# Nanobody replacements against a VOC family protein from Planctomycetia

Target sequence: MKKFAHYGAVSAEKKEGMFYLDSIKCWATDPSQDPNMIEYLYFEPDSPMIDLPVAKGGHIAYLVDDIDAKCADKKCFWPPMNVVPNIRIAFFTDENGVVTEYCQID

Starting nanobody, numbered sequentially along the chain: EVQLVESGGGLVQTGGSLRLSCTASGSISTFANIGWYRQVPGTQYELVAGIFSGDLIRYEDSVKGRFTISRDNAKNTLYLQMNSLKPEDTGMYYCAGYDKVSEESSWGQGTQVTVSS

The predicted pose of the binder on its target:
Amino acid sequence: MKKFAHYGAVSAEKKEGMFYLDSIKCWATDPSQDPNMIEYLYFEPDSPMIDLPVAKGGHIAYLVDDIDAKCADKKCFWPPMNVVPNIRIAFFTDENGVVTEYCQID
Amino acid sequence: EVQLVESGGGLVQTGGSLRLSCTASGSISTFANIGWYRQVPGTQYELVAGIFSGDLIRYEDSVKGRFTISRDNAKNTLYLQMNSLKPEDTGMYYCAGYDKVSEESSWGQGTQVTVSS
Repeated sequence: MKKFAHYGAVSAEKKEGMFYLDSIKCWATDPSQDPNMIEYLYFEPDSPMIDLPVAKGGHIAYLVDDIDAKCADKKCFWPPMNVVPNIRIAFFTDENGVVTEYCQID
Repeated sequence: EVQLVESGGGLVQTGGSLRLSCTASGSISTFANIGWYRQVPGTQYELVAGIFSGDLIRYEDSVKGRFTISRDNAKNTLYLQMNSLKPEDTGMYYCAGYDKVSEESSWGQGTQVTVSS
């Protein structure tokens, strides 16, 4: 199963209403509160993702039911890892140059 | 693309140790992240240990306390010290990372680790 989750957009600044994802040192909005399902992301300068494509431009995210299987044939620049205890995420660039996230919620 | 070449695999008994090396054809310091992955034939790759931006180190839970990742930028080499090896550590070990200068992921060809009972 693979289902659209959100579009991610990099913000140049921290915005009001963002919550903090400590494991990736990133401030994010809740895309379910956005009319276009956009997640706005502000990466702190010392984020472990700061030099990766996901911190430079937009990405499209999908919910998946088996992130390890779905990523097996991808060259992920961020392998499946927990962002919070019950959610694992991974990032890769697809064959068309689109920065893509797979997300598994346990 | 920076080439990554693994070495140091082999056959070892349970409880033994191995040290894997991964040598880069270019500068290893340009990698935004670099790490070791392993695969048993017919299974998915899994991250064993990785070094990320800001010198953040992550280990897979089953190797934590037994394996140590390190890098030597002067030698353009990434290491994995594997202690207290178990049969379930058997697999092909790959060095891989994302090079922020070339904007490409690089994967080595792998080195086999076999842990006998």

All structures and binding effects described here were predicted by computation rather than measured.

## Gly54 to Asn and Ser105 to Ile

In the starting nanobody, Gly54 in CDR2 had no lasting target contact, and Ser105 in CDR3 only grazed target Lys75. Replacing them with Asn and Ile was predicted to improve binding greatly, and this variant became the running best.

Asn54 hydrogen-bonded to the backbone of target Asp46 and Ser47, while Ile105 lay against the target loop at Lys75, Cys76 and Phe77. Either replacement could have supplied the gain.

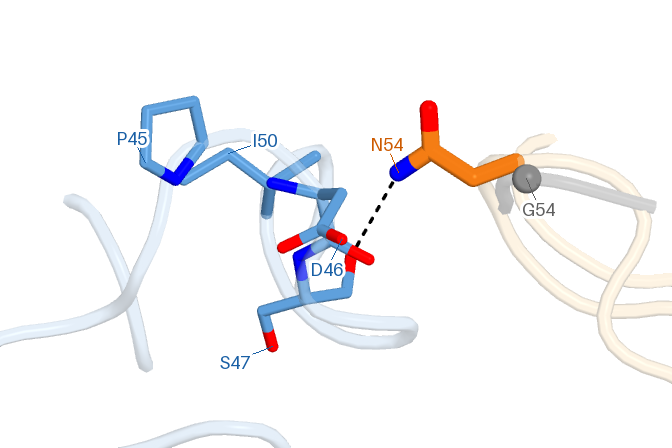
Gly54 to Asn near target Asp46 and Ser47, with the old residue gray, the new one orange and target residues blue. Dashes in these pictures mark polar contacts in a single prediction; only those that persist from model to model count as bonds in the text.

## Phe52 to Trp and Lys100 to Arg

Phe52 in CDR2 touched target Pro48, Trp78 and Met81, and Lys100 in CDR3 formed a salt bridge with target Asp51. With Trp and Arg in place, predicted binding was much weaker than for the running best, so both were discarded.

Trp52 added target Pro79 and Arg100 kept the salt bridge, leaving the loss unexplained by the contacts.

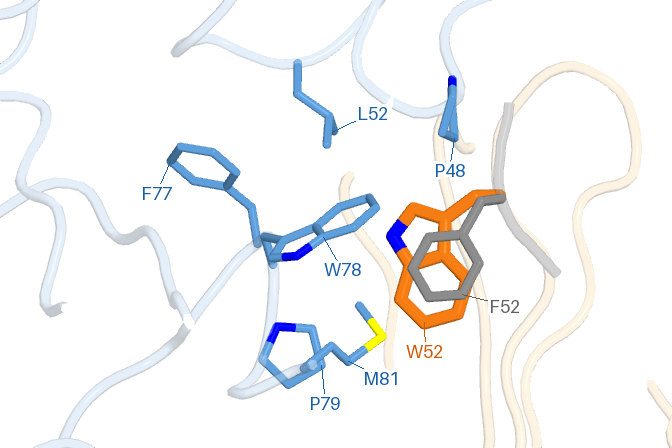
Phe52 to Trp near target Pro48, Trp78, Pro79 and Met81.

## Phe52 to Leu and Ser53 to Pro

Phe52 shared target Pro48 with its neighbor Ser53, which also hydrogen-bonded to target Asp51. When Leu and Pro were introduced, binding was expected to weaken sharply, and neither was kept.

The variant could not be placed reliably on the target. Losing an aromatic ring, losing a hydroxyl or constraining the backbone might have been responsible.

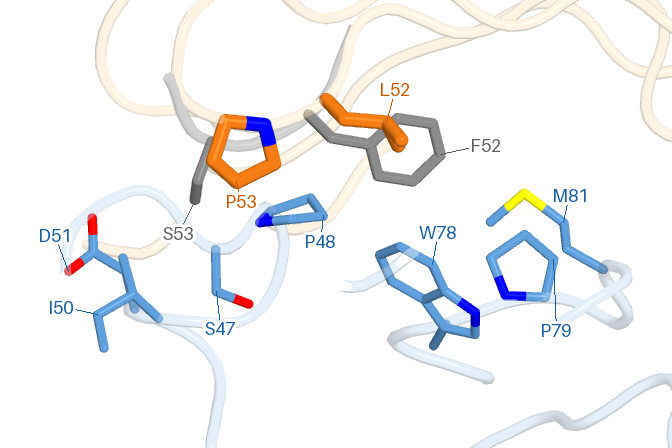
Phe52 to Leu and Ser53 to Pro near target Pro48, Asp51 and Trp78.

## Ile105 to Pro

Ile105 covered target Lys75, Cys76 and Phe77. The Pro variant was classified as strongly affinity-reducing in the prediction, so Ile stayed.

Pro105 reached only Lys75, and binder Leu47 and Phe52 lost target Met81 and Pro48, respectively, although binder Trp107 gained Lys75. Proline's compact ring probably could not span the target loop.

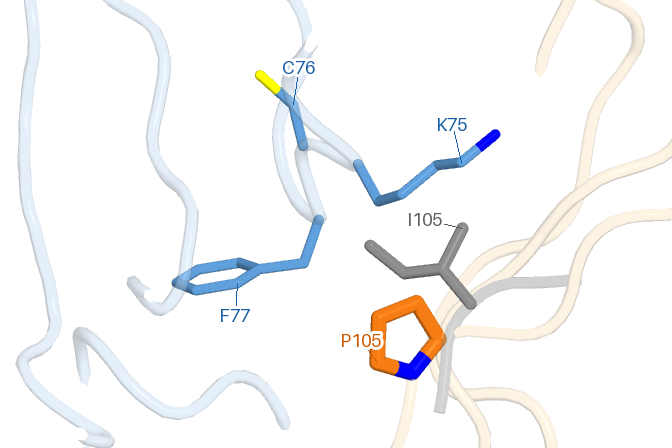
Ile105 to Pro near target Lys75, Cys76 and Phe77.

## Tyr98 to Arg

Tyr98 in CDR3 rested against target Leu52, Pro53 and Phe77. Predicted affinity with Arg was severely compromised, and Tyr was retained.

No dependable binding arrangement emerged. A flexible, charged side chain was presumably a poor substitute for an aromatic ring on this nonpolar patch.

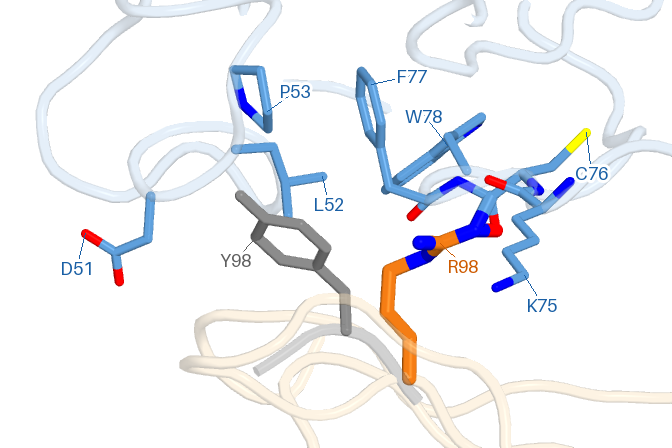
Tyr98 to Arg near target Leu52, Pro53 and Phe77.

## Asn54 to Gly and Lys100 to Leu

Asn54 bonded to the target backbone at Asp46 and Ser47, while Lys100 paired with target Asp51. Replacement by Gly and Leu reduced predicted binding relative to the running best, which stood.

Gly54 made no stable contact, and Leu100 touched Asp51 without a complementary charge. The missing salt bridge may have mattered, but the two effects could not be separated.

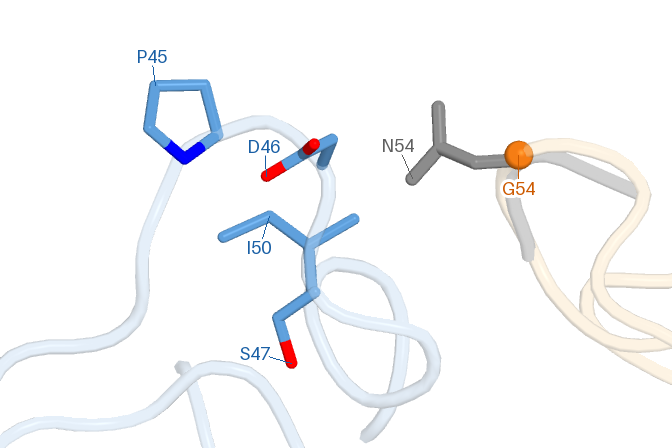
Asn54 to Gly near target Asp46 and Ser47.

## Phe52 to Asp and Ile105 to Phe

Phe52 met target Pro48, Trp78 and Met81, and Ile105 met target Lys75 through Phe77. With Asp and Phe in place, computed binding was far weaker, and the pair was dropped.

The modelled complex was too uncertain to read. Charge against a nonpolar surface at position 52, or extra bulk at 105, could have contributed.

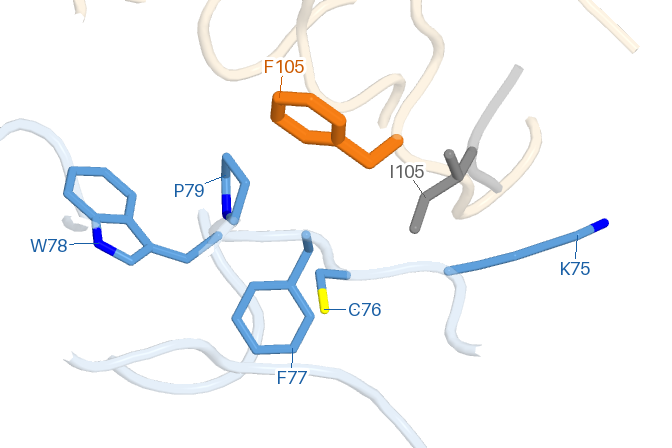
Ile105 to Phe near target Lys75, Cys76 and Phe77.

## Leu56 to Met and Arg58 to Met

In CDR2, Leu56 touched target Pro48 and Arg58 touched target Met81. When both became Met, binding was expected to strengthen, making this the running best.

Met56 added target Lys25, Met58 added target Pro48 and Trp78, and binder Ser53 gained a backbone-to-backbone hydrogen bond with Pro48. Flexible, uncharged side chains plausibly suited this largely nonpolar surface, though neither could be credited alone.

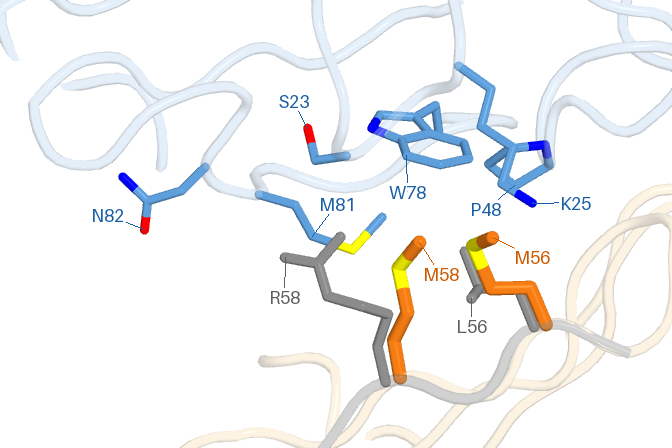
Leu56 to Met and Arg58 to Met near target Lys25, Pro48, Trp78 and Met81.

## Glu103 to Gly

Glu103 in CDR3 had no consistent partner on the target. The Gly variant was predicted to be roughly affinity-neutral and was not adopted.

Gly103 also lacked a stable contact, suggesting that this position contributed little here.

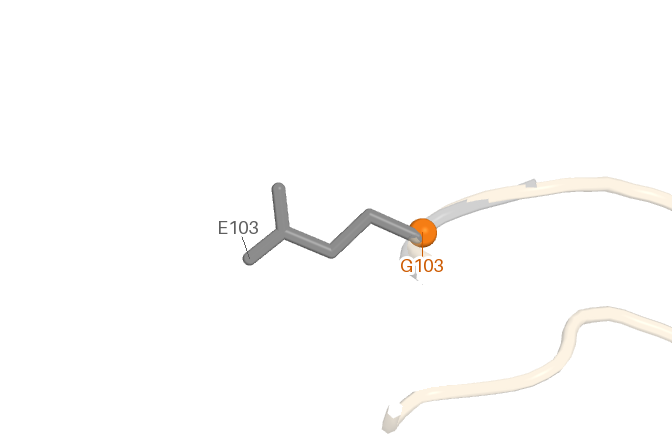
Glu103 to Gly, with no target residue near enough to draw.

## Thr30 to Ser

Thr30 in CDR1 made no persistent target contact. Predicted affinity with Ser was essentially unaltered, and Thr remained.

Ser30 was similarly unengaged, so the lost methyl group probably had no role at the interface.

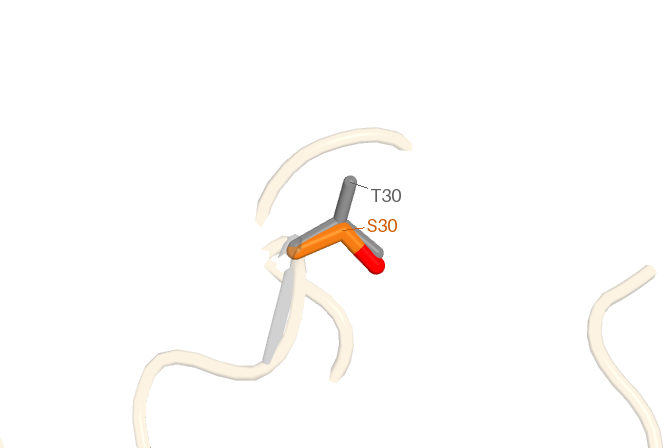
Thr30 to Ser, with no target residue within drawing range.

## Asn54 to Pro

Asn54 still hydrogen-bonded to the backbone of target Asp46 and Ser47. Replacing it with Pro improved predicted binding, and the variant became the running best.

Pro54 itself had no lasting contact. However, binder Phe52 traded target Pro48 for Pro79, and binder Met56 gained target Trp78 and Met81. Binder Ser53 lost its backbone bond, and binder Ala32 left target Asp51. Proline may have favored a CDR2 shape worth more than the hydrogen bonds it cost.

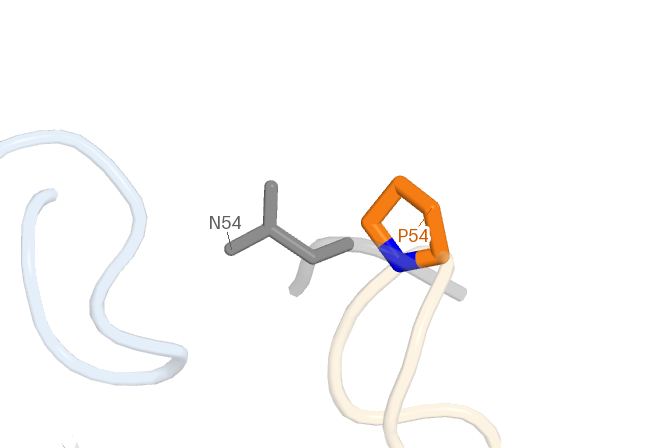
Asn54 to Pro, with the old binder laid onto the new pose and no target residue near enough to draw.

## Tyr98 to His and Lys100 to Gly

Tyr98 contacted target Leu52, Pro53 and Phe77, while Lys100 paired with target Asp51. With His and Gly in place, predicted binding was much weaker, and neither was carried forward.

The nanobody's placement was uncertain. A smaller, more polar ring and the removal of a positive charge were both plausible causes.

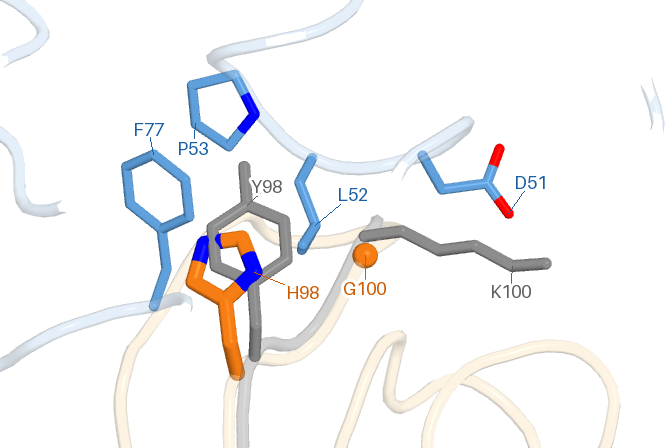
Tyr98 to His and Lys100 to Gly near target Asp51, Leu52, Pro53 and Phe77.

## Met58 to Val and Lys100 to Asn

Met58 now touched target Met81, and Lys100 bridged to target Asp51. When Val and Asn were introduced, binding was expected to weaken greatly, so both were rejected.

Val58 kept Met81. Asn100 touched Asp51 and hydrogen-bonded to target Lys56, but the salt bridge was gone. Binder Ser53 also lost target Pro48, and binder Met56 lost target Trp78 and Met81. Lost charge pairing, looser CDR2 packing or both probably contributed.

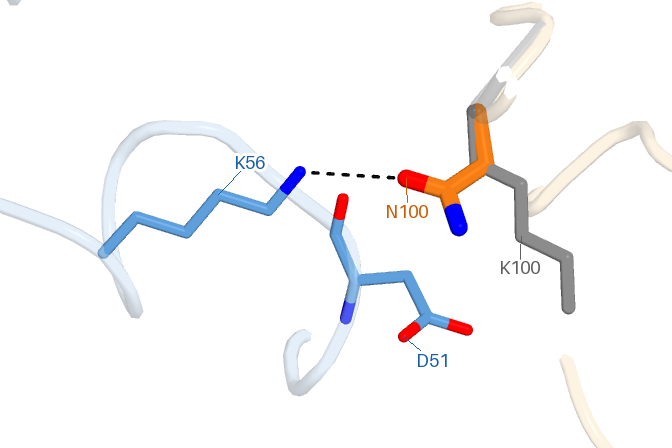
Lys100 to Asn near target Asp51 and Lys56.

## Phe52 to Ile

Phe52 lay against target Trp78, Pro79 and Met81. The prediction classed the Ile variant as strongly affinity-reducing, and Phe stayed.

Ile52 missed Pro79, and binder Met56 lost Trp78 and Met81. Hydrophobicity alone appeared insufficient, perhaps because the flat phenyl ring also supported neighboring contacts.

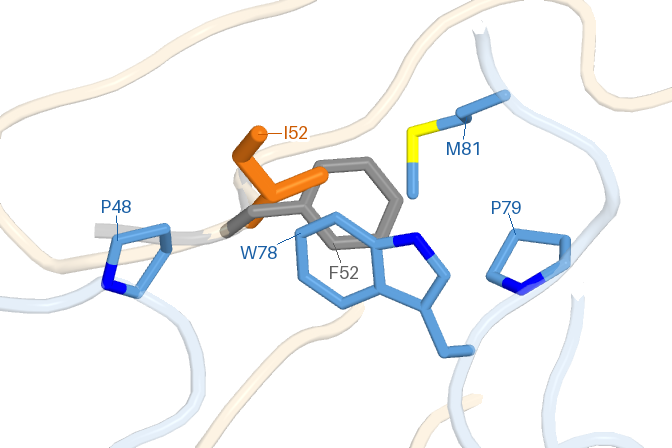
Phe52 to Ile near target Trp78, Pro79 and Met81.

## Phe52 to Tyr and Met56 to Tyr

Phe52 and Met56 shared target Trp78 and Met81, with Met56 also reaching target Pro48. Predicted affinity with Tyr at both positions was severely compromised, and the running best stood.

Tyr52 preserved the contacts of Phe, but Tyr56 lost Pro48 and binder Leu47 lost Met81. The added hydroxyl at 52 or the rigid ring at 56 may have fitted poorly.

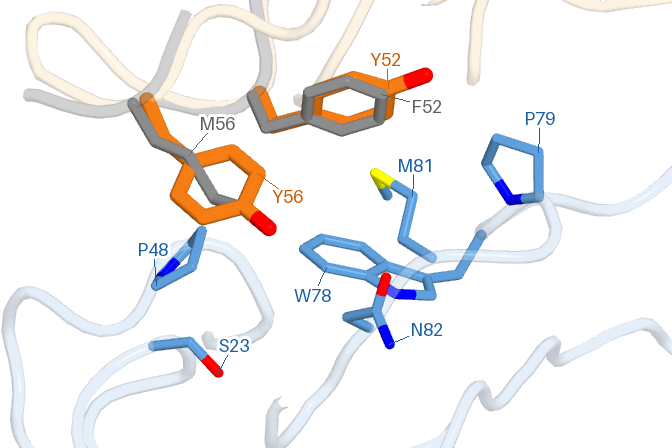
Phe52 to Tyr and Met56 to Tyr near target Pro48, Trp78 and Met81.

## Asn33 to Tyr and Lys100 to Tyr

Asn33 in CDR1 hydrogen-bonded to the backbone of target Phe77, and Lys100 paired with target Asp51. Replacing both with Tyr greatly reduced predicted binding, and the variant was set aside.

No trustworthy complex was obtained. Bulky rings could have disrupted either polar interaction.

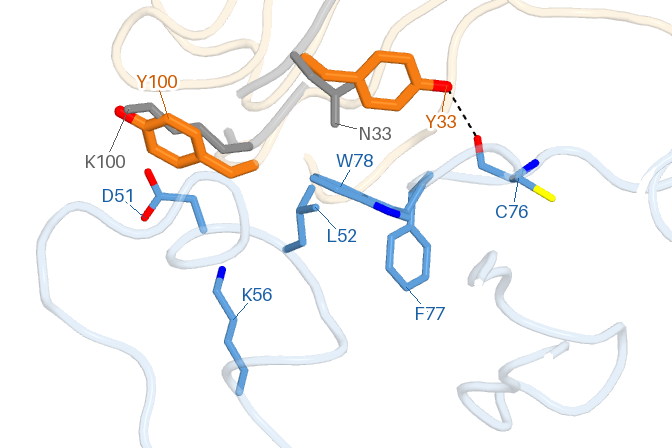
Asn33 to Tyr and Lys100 to Tyr near target Asp51 and Phe77.

## Met56 to Asp and Ile105 to Glu

Met56 contacted target Pro48, Trp78 and Met81, while Ile105 spanned target Lys75 through Phe77. With Asp and Glu in place, modelled binding was far weaker, and both were discarded.

Asp56 merely brushed Pro48, Glu105 kept only Lys75, and binder Leu47 lost Met81. Carboxylates are costly to remove from water and probably suited these surfaces poorly.

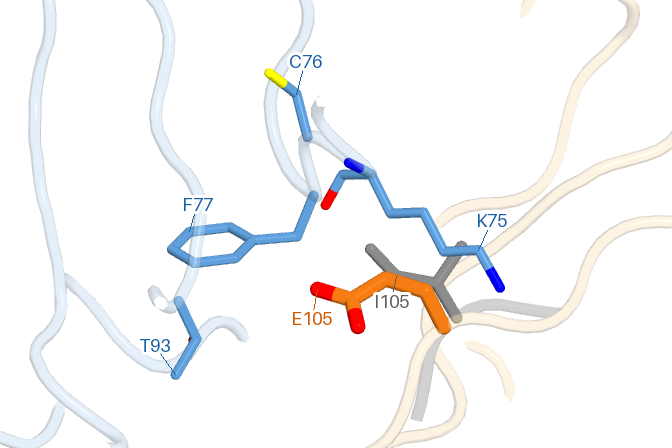
Ile105 to Glu near target Lys75, Cys76 and Phe77.

## Ile105 to Trp

Ile105 lay along target Lys75, Cys76 and Phe77. When it became Trp, binding was expected to weaken, so Ile was retained.

Trp105 touched the same residues, so the contacts did not explain the decline. Its larger ring may have fitted less comfortably.

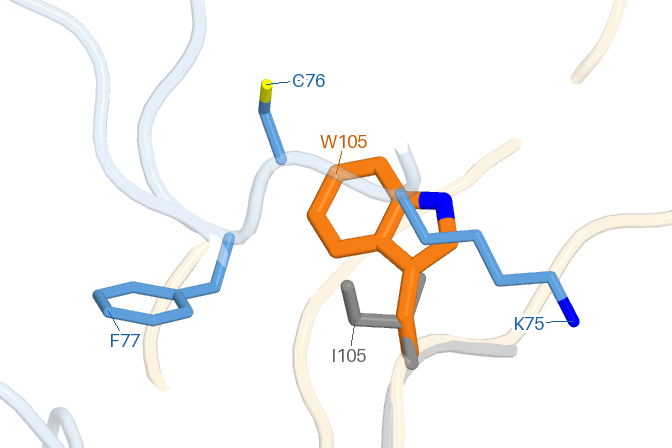
Ile105 to Trp near target Lys75, Cys76 and Phe77.

## Phe52 to Asp

Phe52 covered target Trp78, Pro79 and Met81. Replacement by Asp alone was predicted to be strongly affinity-reducing and was not kept.

The variant had no reliable placement, probably because a short, charged side chain could not cover this nonpolar patch.

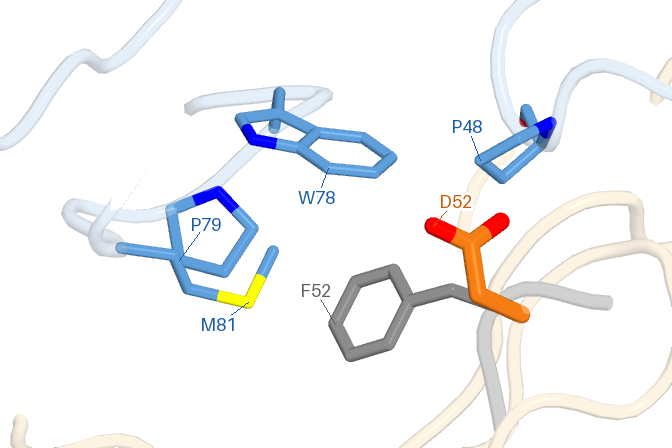
Phe52 to Asp, with the variant laid onto the earlier pose near target Pro48, Trp78, Pro79 and Met81.

## The resulting design

The best design overall was: EVQLVESGGGLVQTGGSLRLSCTASGSISTFANIGWYRQVPGTQYELVAGIFSPDMIMYEDSVKGRFTISRDNAKNTLYLQMNSLKPEDTGMYYCAGYDKVSEEISWGQGTQVTVSS

It carried Gly54 to Pro, Leu56 to Met, Arg58 to Met and Ser105 to Ile. Its interface was modelled with confidence, and its predicted binding far exceeded that of the starting nanobody.

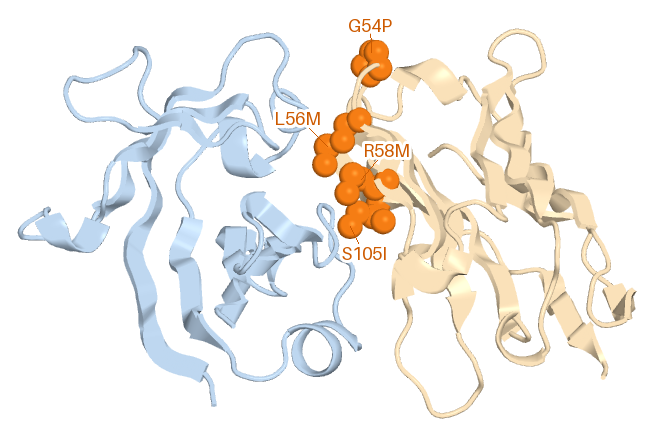
The final complex, with the target pale blue, the binder pale orange and side chains that differ from the start as orange spheres.

## What the predictions favored

Against target Trp78, Pro79 and Met81, the predictions favored Phe at binder position 52. Ile and Asp each fared much worse alone, as did paired replacements containing Leu, Tyr or Trp. Nearby, they favored flexible, nonpolar Met56 and Met58 together, and Pro54, apparently for loop shape.

In CDR3, they favored aromatic Tyr98 against target Leu52, Pro53 and Phe77, and a medium-sized, hydrophobic Ile105 along target Lys75 through Phe77, in preference to Pro or Trp. They also supported keeping binder Lys100 opposite target Asp51 and binder Asn33 at the target Phe77 backbone, although those positions were only changed alongside others.

The choices to avoid were charge on the nonpolar patches and changes in the size or shape of the side chains at binder positions 52, 98 and 105, even when the same target residues stayed in contact.